# Designing a nanobody against a Thermofilum cation transporter

The target is a cation transporter from Thermofilum sp., possibly a single domain of it: MKAPLAGLRVRIAELRVRGIGCEGCVLPGKEKILKLRGVRSVKVYGSLVEVEYDEGETGLEAIVKALEPFYLVAVESDRPVEHR

The starting nanobody, numbered sequentially along its chain, is: EVQLVESGGGLVQAGDSLRLSCTASGRTLYRYAVAWFRQAPGKEREFVSVIEQAFGSTDYADSVRGRFSISADSAKNTVYLQMNSLKPEDTAVYYCAVVQAIRRSRLREADFYDHWGQGTQVTVSS

The two are predicted to dock like this:
């Protein structure tokens, strides 16, 4: 089911992130994701990055692409947030 | 652009071991998820095992867990499938496949993989 308007369908993705040349350097990646339109929050737990985003404004592919030049990324999960 | 060559298949007896190799050219496998699938005559392609070298992660189908082991040698750009305690039910053509966009929820799905080798035959007699 897709929303006709941006901002109405929120998802949470869990990403495993590893910096090229710096395995523990995830915080600069957080900054890159937060700059994307539609990203609502980014939480970092070691190498795991939790991203809450509006699928009407952005998508998982765009979030991953924002990281790929400098990070290796594996998507653990991507699920909708209910009651929106 | 990535090319995959499987080797190590053959005819063995039940209980024997066999090691398959998947060697890549054109691109390093380090950043890919590399999987083995198998296809018995008249059946659909079945997930066997997958490795993600960059993340140190492996997974196995329930039917092979404990008997098969997947590993990699990054210097040789090669992924191995060690198959122990082989059964006649393991008879199939074994394929390696790769995908660069790692989506862990989809790594067991053959349709998710971008590039495939030509396969190597494994036949286990009783």
């Amino acid at each position: 089911m897709k929303a006709p308007l941006a901002g109405l369908r929120v998802r949470i993705a869990e990403l495993r992130v590893r910096g090229i040349g710096c395995e523990g350097c995830v915080l600069p990646g957080k900054e890159k994701i937060l700059k994307l339109r539609g990203v609502r929050s980014v939480k970092v737990y070691g190498s795991l990055v939790e991203v809450e985003y509006d699928e009407g404004e952005t998508g998982l592919e765009a979030i991953v692409k924002a990281l790929e030049p400098f990070y290796l990324v594996a998507v653990e999960s991507d699920r909708p947030v209910e009651h929106r | 652009e990535v090319q995959l060559v499987e080797s190590g298949g053959g005819l063995v007896q039940a209980g024997d071991s066999l090691r398959l190799s998947c060697t890549a050219s054109g691109r390093t496998l380090y950043r890919y998820a590399v999987a083995w699938f198998r296809q018995a005559p008249g059946k659909e392609r079945e997930f066997v095992s997958v490795i993600e070298q960059a993340f140190g992660s492996t997974d196995y189908a329930d039917s092979v867990r404990g008997r098969f082991s997947i590993s990699a040698d990054s210097a040789k750009n090669t992924v191995y499938l060690q198959m122990n305690s082989l059964k006649p039910e393991d008879t199939a053509v074994y394929y390696c496949a790769v995908v660069q966009a790692i989506r862990r929820s989809r790594l067991r799905e053959a349709d998710f993989y971008d590039h495939w080798g030509q396969g190597t035959q494994v036949t286990v007699s009783s």

All structures and binding effects here are computed predictions, not measurements.

## Design 1: Y30Q+A54T

The calculation disfavors Y30Q+A54T relative to the start. The binder's CDR1 loop trades an aromatic ring for an amide, and CDR2 gains a branched, polar side chain. Neither this design nor the start has a reliable placement on the target, so contacts cannot explain the difference.

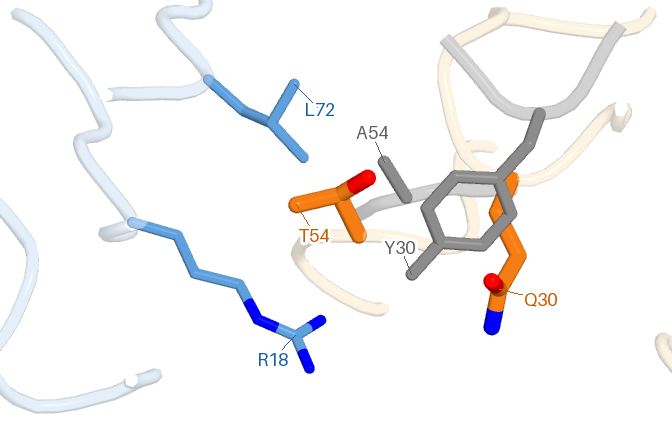
Binder replacements Y30Q+A54T with target R18 and L72, showing old side chains in gray, new ones in orange and target residues in blue. In every panel, a dashed line is a polar contact in that particular model; the text follows the consensus of the predictions, so the two can differ.

## Design 2: R31T+F55Y

R31T+F55Y is also disfavored. It removes a positive charge from CDR1 and adds a hydroxyl to a CDR2 ring, and the binding geometry stays uncertain.

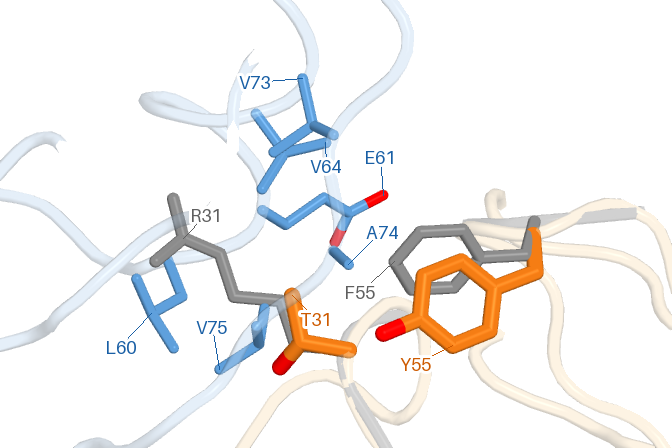
R31T+F55Y with target E61, V64 and V75, the old binder overlaid on the new pose.

## Design 3: Y30P+F55R

The calculation prefers the start to Y30P+F55R. Aromatic residues give way to a rigid proline and a charged arginine, with no dependable interface to interpret.

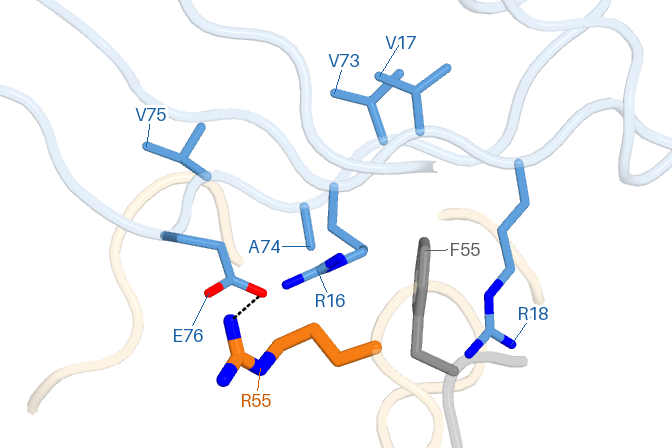
F55R with target R16, R18, A74 and E76.

## Design 4: R31P+F55M

R31P+F55M comes out disfavored. Proline restricts the CDR1 backbone, methionine puts a flexible chain in place of the CDR2 ring, and the binder's position remains unresolved.

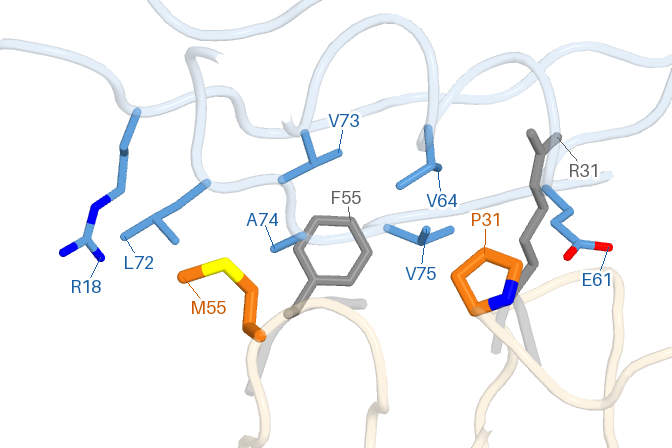
R31P+F55M with target R18, V64 and L72, the old binder superimposed on the new pose.

## Design 5: F55Y+S105Y

The calculation goes against F55Y+S105Y. The tyrosines offer a new hydroxyl in CDR2 and more bulk in CDR3, but no convincing binding mode emerges.

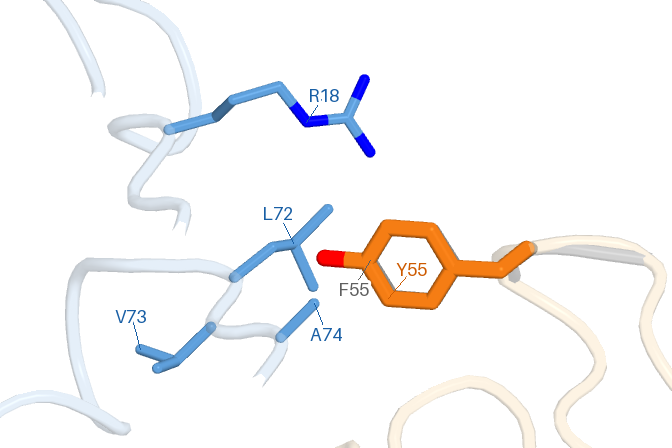
F55Y with target R18, L72 and A74, the old binder aligned to the new pose.

## Design 6: R31A+F55L

R31A+F55L is disfavored, leaving the start as the running best. Both binder side chains become smaller and aliphatic, and the model again cannot place the nanobody with confidence.

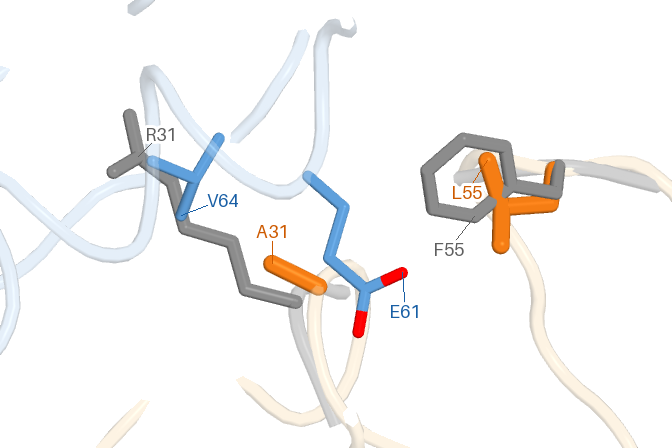
R31A+F55L with target E61 and V64, the old binder overlaid on the new pose.

## Design 7: A101Y+R104L

The calculation favors A101Y+R104L, which becomes the running best. A credible interface now appears. In CDR3, Y101 rests against the target's helix at E61 and V64. Binder L104 lies against target A74 and E76 on a strand, and its backbone hydrogen-bonds to that of target V75.

Tyrosine plausibly covers helix surface that alanine cannot reach, while leucine may shelter the backbone pairing without burying a charge. The replacements arrive together, so neither can take sole credit.

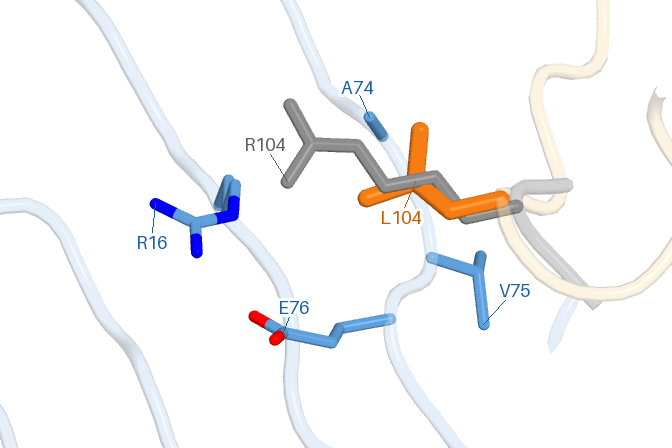
R104L with target R16, A74, V75 and E76.

## Design 8: R103F

R103F is favored and is carried into the running best. The binder's arginine touches target V75 and forms a salt bridge with target D78. Phenylalanine gives up that bridge and lies against both residues.

This replacement stands alone, so the gain belongs to it. An exposed salt bridge competes with water and often contributes little, and a ring covering the nonpolar valine may be worth more.

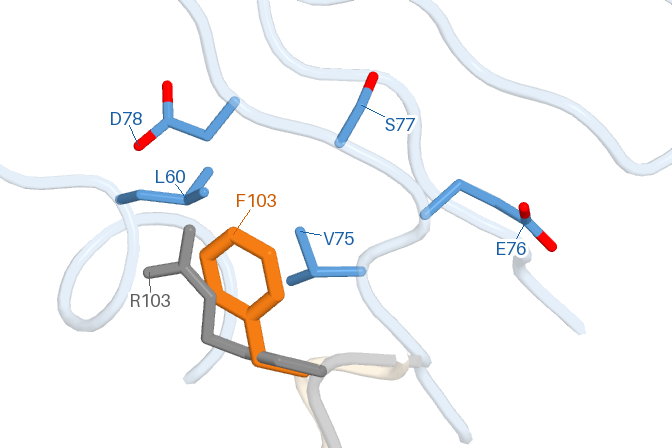
R103F with target L60, V75 and D78.

## Design 9: F55W

On its own, F55W is disfavored by the calculation. Binder F55 spans neighboring target strands, touching R16, V17 and R18 on one and L72, V73 and A74 on the other. Tryptophan keeps only the first strand, although binder L104 gains contact with target R16. In these surroundings, the larger ring seems unable to settle across both.

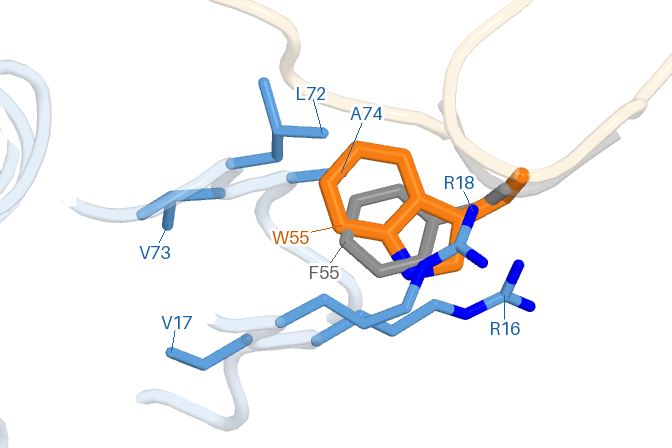
F55W with target R16 to R18 and L72 to A74.

## Design 10: F55W+Q100G

The calculation prefers the running best to F55W+Q100G. Binder W55 holds target R16 to R18 and A74, but loses the phenylalanine's contacts with L72 and V73. In CDR3, Q100 hydrogen-bonds to target E68, whereas glycine only grazes it. Either loss could contribute.

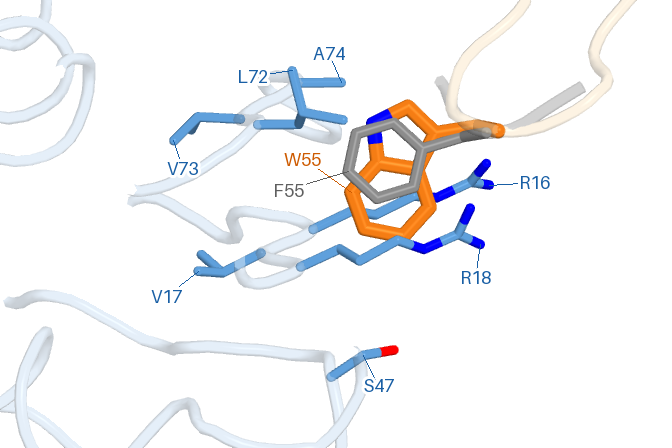
F55W with target R16, R18, S47, L72 and A74.

## Design 11: Y30H+Y101F+F103K

Y30H+Y101F+F103K is disfavored. Binder H30 preserves the contact with target L72. Binder F101 keeps the tyrosine's current target partners, E61, V64 and V75, and adds L60. Binder K103 still touches target V75 but loses D78, despite their opposite charges. That fits the idea that position 103 prefers a ring to a positive charge, though lysine is not tested alone.

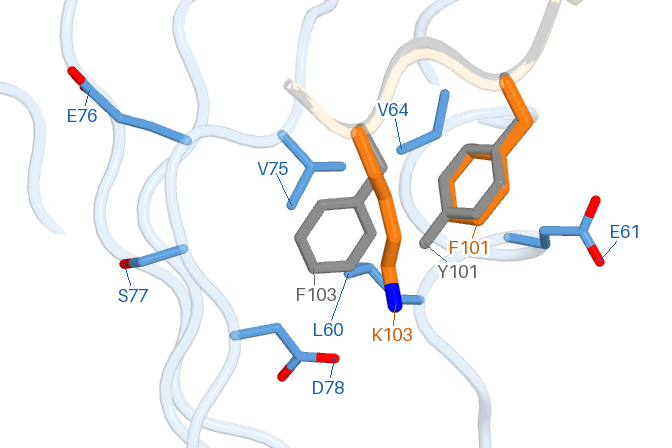
Y101F+F103K with target L60, V64, V75 and D78.

## Design 12: R31K+Y101R+F103M

The calculation strongly disfavors R31K+Y101R+F103M. In the running best, binder R31 hydrogen-bonds to the backbone of target E68 and leans on L72, while binder Y101 and F103 both meet target V75. The new design has no trustworthy placement. Losing both rings and bringing a charge to a largely nonpolar patch is a possible cause.

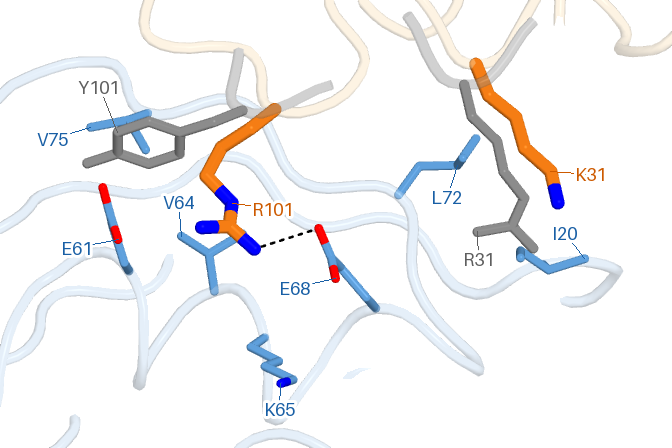
R31K+Y101R with target E61, V64, E68 and L72.

## Design 13: A54S+F55M+Y101R

A54S+F55M+Y101R is disfavored by a wide margin. Beforehand, the backbone of binder A54 hydrogen-bonds to target R18, and binder A54 and F55 both touch target L72. Afterward, the model finds no reliable arrangement. Y101R is shared with design 12, suggesting that nearby target E61 is not enough to make arginine welcome, but the CDR2 replacements may also matter.

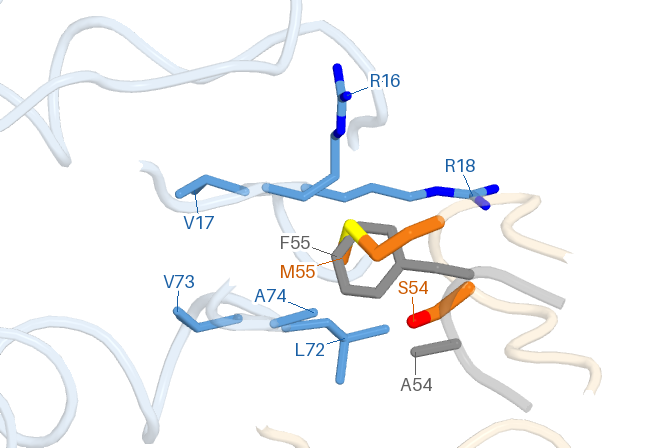
A54S+F55M with target R16, R18, L72 and A74.

## Design 14: Y30W+L104I

The calculation comes down heavily against Y30W+L104I. Binder W30 touches target L72, as tyrosine does. Binder I104 retains the backbone bond to target V75 and the contact with E76, but rests on V75 instead of A74. Isoleucine branches closer to the backbone and may fit the paired strands less well, yet these modest shifts do not account for so large a drop.

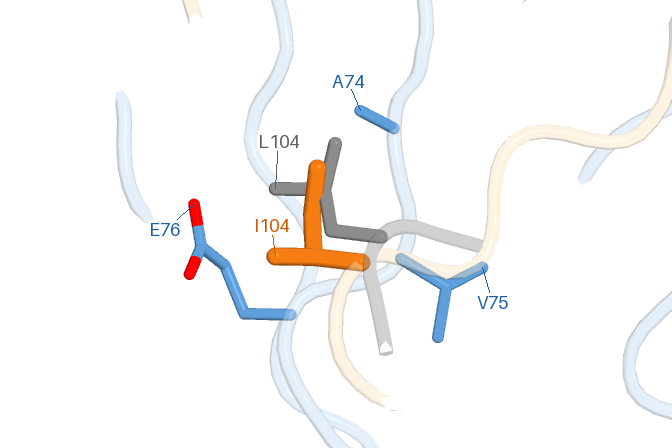
L104I with target A74, V75 and E76.

## Design 15: Y30V+A54Y+L104P

Y30V+A54Y+L104P is strongly disfavored, and the binding mode becomes uncertain. Proline lacks an amide hydrogen and fits poorly in strands, so it may disrupt the pairing of binder position 104 with target V75. Tyrosine at binder position 54 could also crowd target R18 and L72, while valine at 30 has less reach toward the latter.

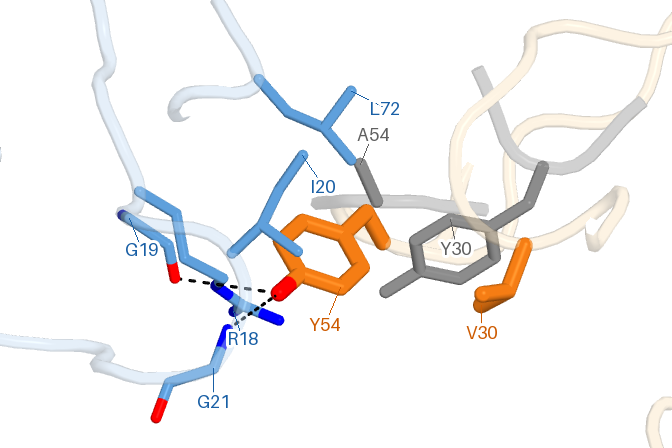
Y30V+A54Y with target R18, I20 and L72.

## Design 16: F103P+L104R+E109R

The calculation greatly prefers the running best to F103P+L104R+E109R, which has no dependable placement. The design strips away the nonpolar side chains covering the target strand from A74 to D78 and puts proline beside the backbone pairing, both plausible costs. Binder E109 has no consistent target partner, so the effect of reversing its charge is unclear.

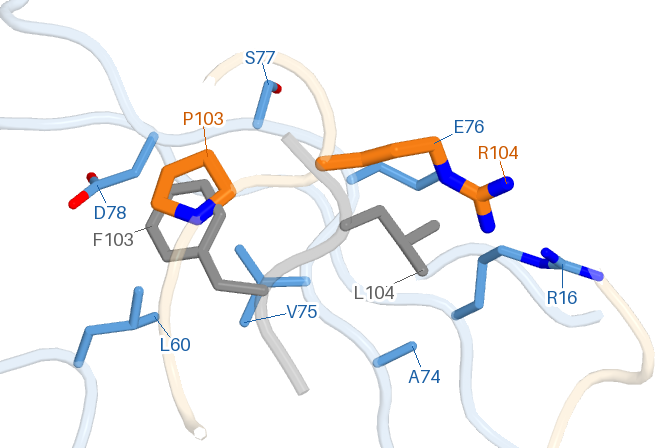
F103P+L104R with target A74, V75, E76 and D78.

## Design 17: E52A+F55W+Q100G

E52A+F55W+Q100G is favored by the calculation, and all three replacements join the running best. Binder W55 now spans both target strands, keeping the phenylalanine's partners except V17. Binder position 100 exchanges glutamine's hydrogen bond to target E68 for one from the glycine backbone to target K65.

Elsewhere, binder Y32 gains a hydrogen bond to target E68, binder R31 gains one to the backbone of target Y71, and binder Y101 reaches target L60. Binder Y30 lets go of target L72.

Only E52A separates this from design 10, so it makes the difference in this background, although neither residue at 52 steadily touches the target. Removing glutamate's bulk and charge may let the loops settle around the tryptophan.

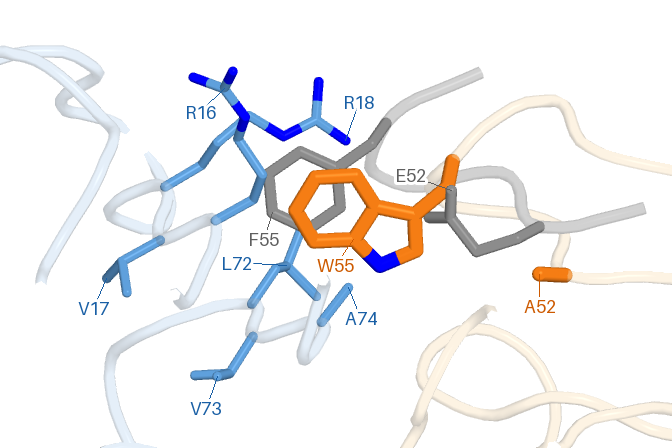
E52A+F55W with target R16, R18 and L72 to A74.

## Design 18: R31H+Y32L+G100S

R31H+Y32L+G100S is sharply disfavored, and no clear interface remains. All three original binder residues make hydrogen bonds: R31 to the target backbone at E68 and Y71, Y32 to target E68, and G100 to target K65. Histidine is shorter than arginine, leucine has no hydroxyl, and serine allows fewer backbone shapes than glycine. Any of these could unsettle the network.

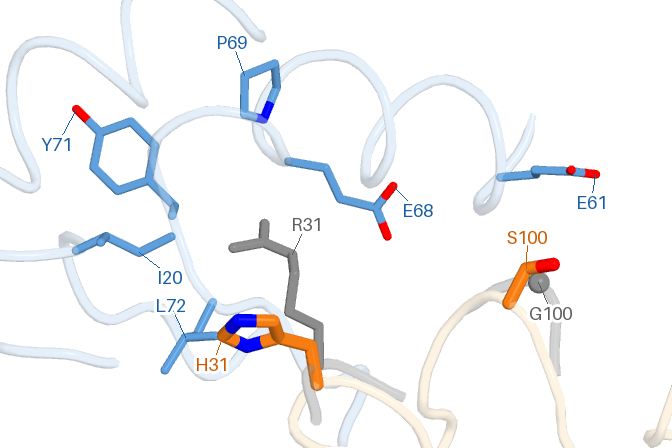
R31H+G100S with target E61, E68, Y71 and L72.

## Design 19: R31K+F103Y

The calculation strongly disfavors R31K+F103Y. Binder K31 keeps the bond to the backbone of target E68 and the contact with L72, but loses the bond to Y71. The bond between binder G100 and target K65 also disappears. Binder Y103 retains the ring's current target partners, L60, V75, S77 and D78, and adds a hydrogen bond to the D78 backbone.

Lysine's single amine probably cannot bridge backbone groups as arginine's broad guanidinium does, though a cost from the tyrosine cannot be excluded.

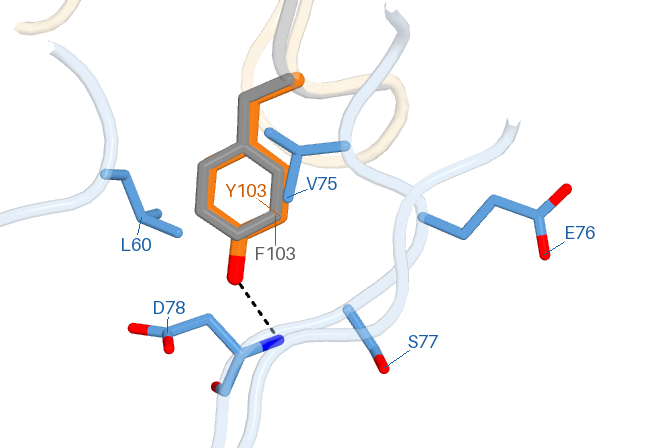
F103Y with target L60, V75, S77 and D78.

## The final design

The overall best is design 17, which carries E52A+F55W+Q100G+A101Y+R103F+R104L. The calculation strongly favors it over the start, and its interface is predicted with moderate confidence.

Its sequence is: EVQLVESGGGLVQAGDSLRLSCTASGRTLYRYAVAWFRQAPGKEREFVSVIAQAWGSTDYADSVRGRFSISADSAKNTVYLQMNSLKPEDTAVYYCAVVGYIFLSRLREADFYDHWGQGTQVTVSS

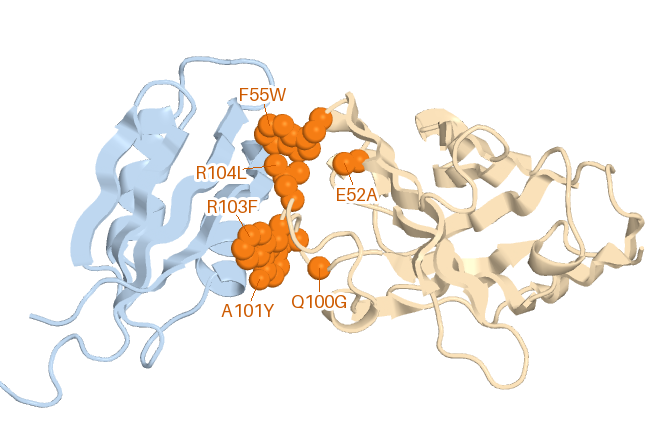
The final complex, with the target in pale blue, the binder in pale orange and side chains that differ from the start as orange spheres.

## What this target wants from a binder

The predictions favor a CDR3 that pairs with the target's strand and surrounds it with largely nonpolar side chains. Binder I102 and L104 make backbone hydrogen bonds to target V75, with leucine the preferred residue tried at 104. Aromatic Y101 covers the target helix at L60, E61 and V64, and phenylalanine at binder position 103 beats arginine even beside acidic target D78.

In CDR2, they favor a small A54, whose backbone meets target R18, and an aromatic residue at 55 that spans both target strands. Tryptophan is favored there only alongside E52A and Q100G. The polar contacts around target K65, E68 and Y71 come from binder arginine at 31, tyrosine at 32 and the glycine backbone at 100.

The predictions go against designs with positive charges at binder positions 101, 103 or 104, proline in that segment, or a substitute for R31, even lysine. Most of these warnings come from combined replacements, so they are less certain for any single residue.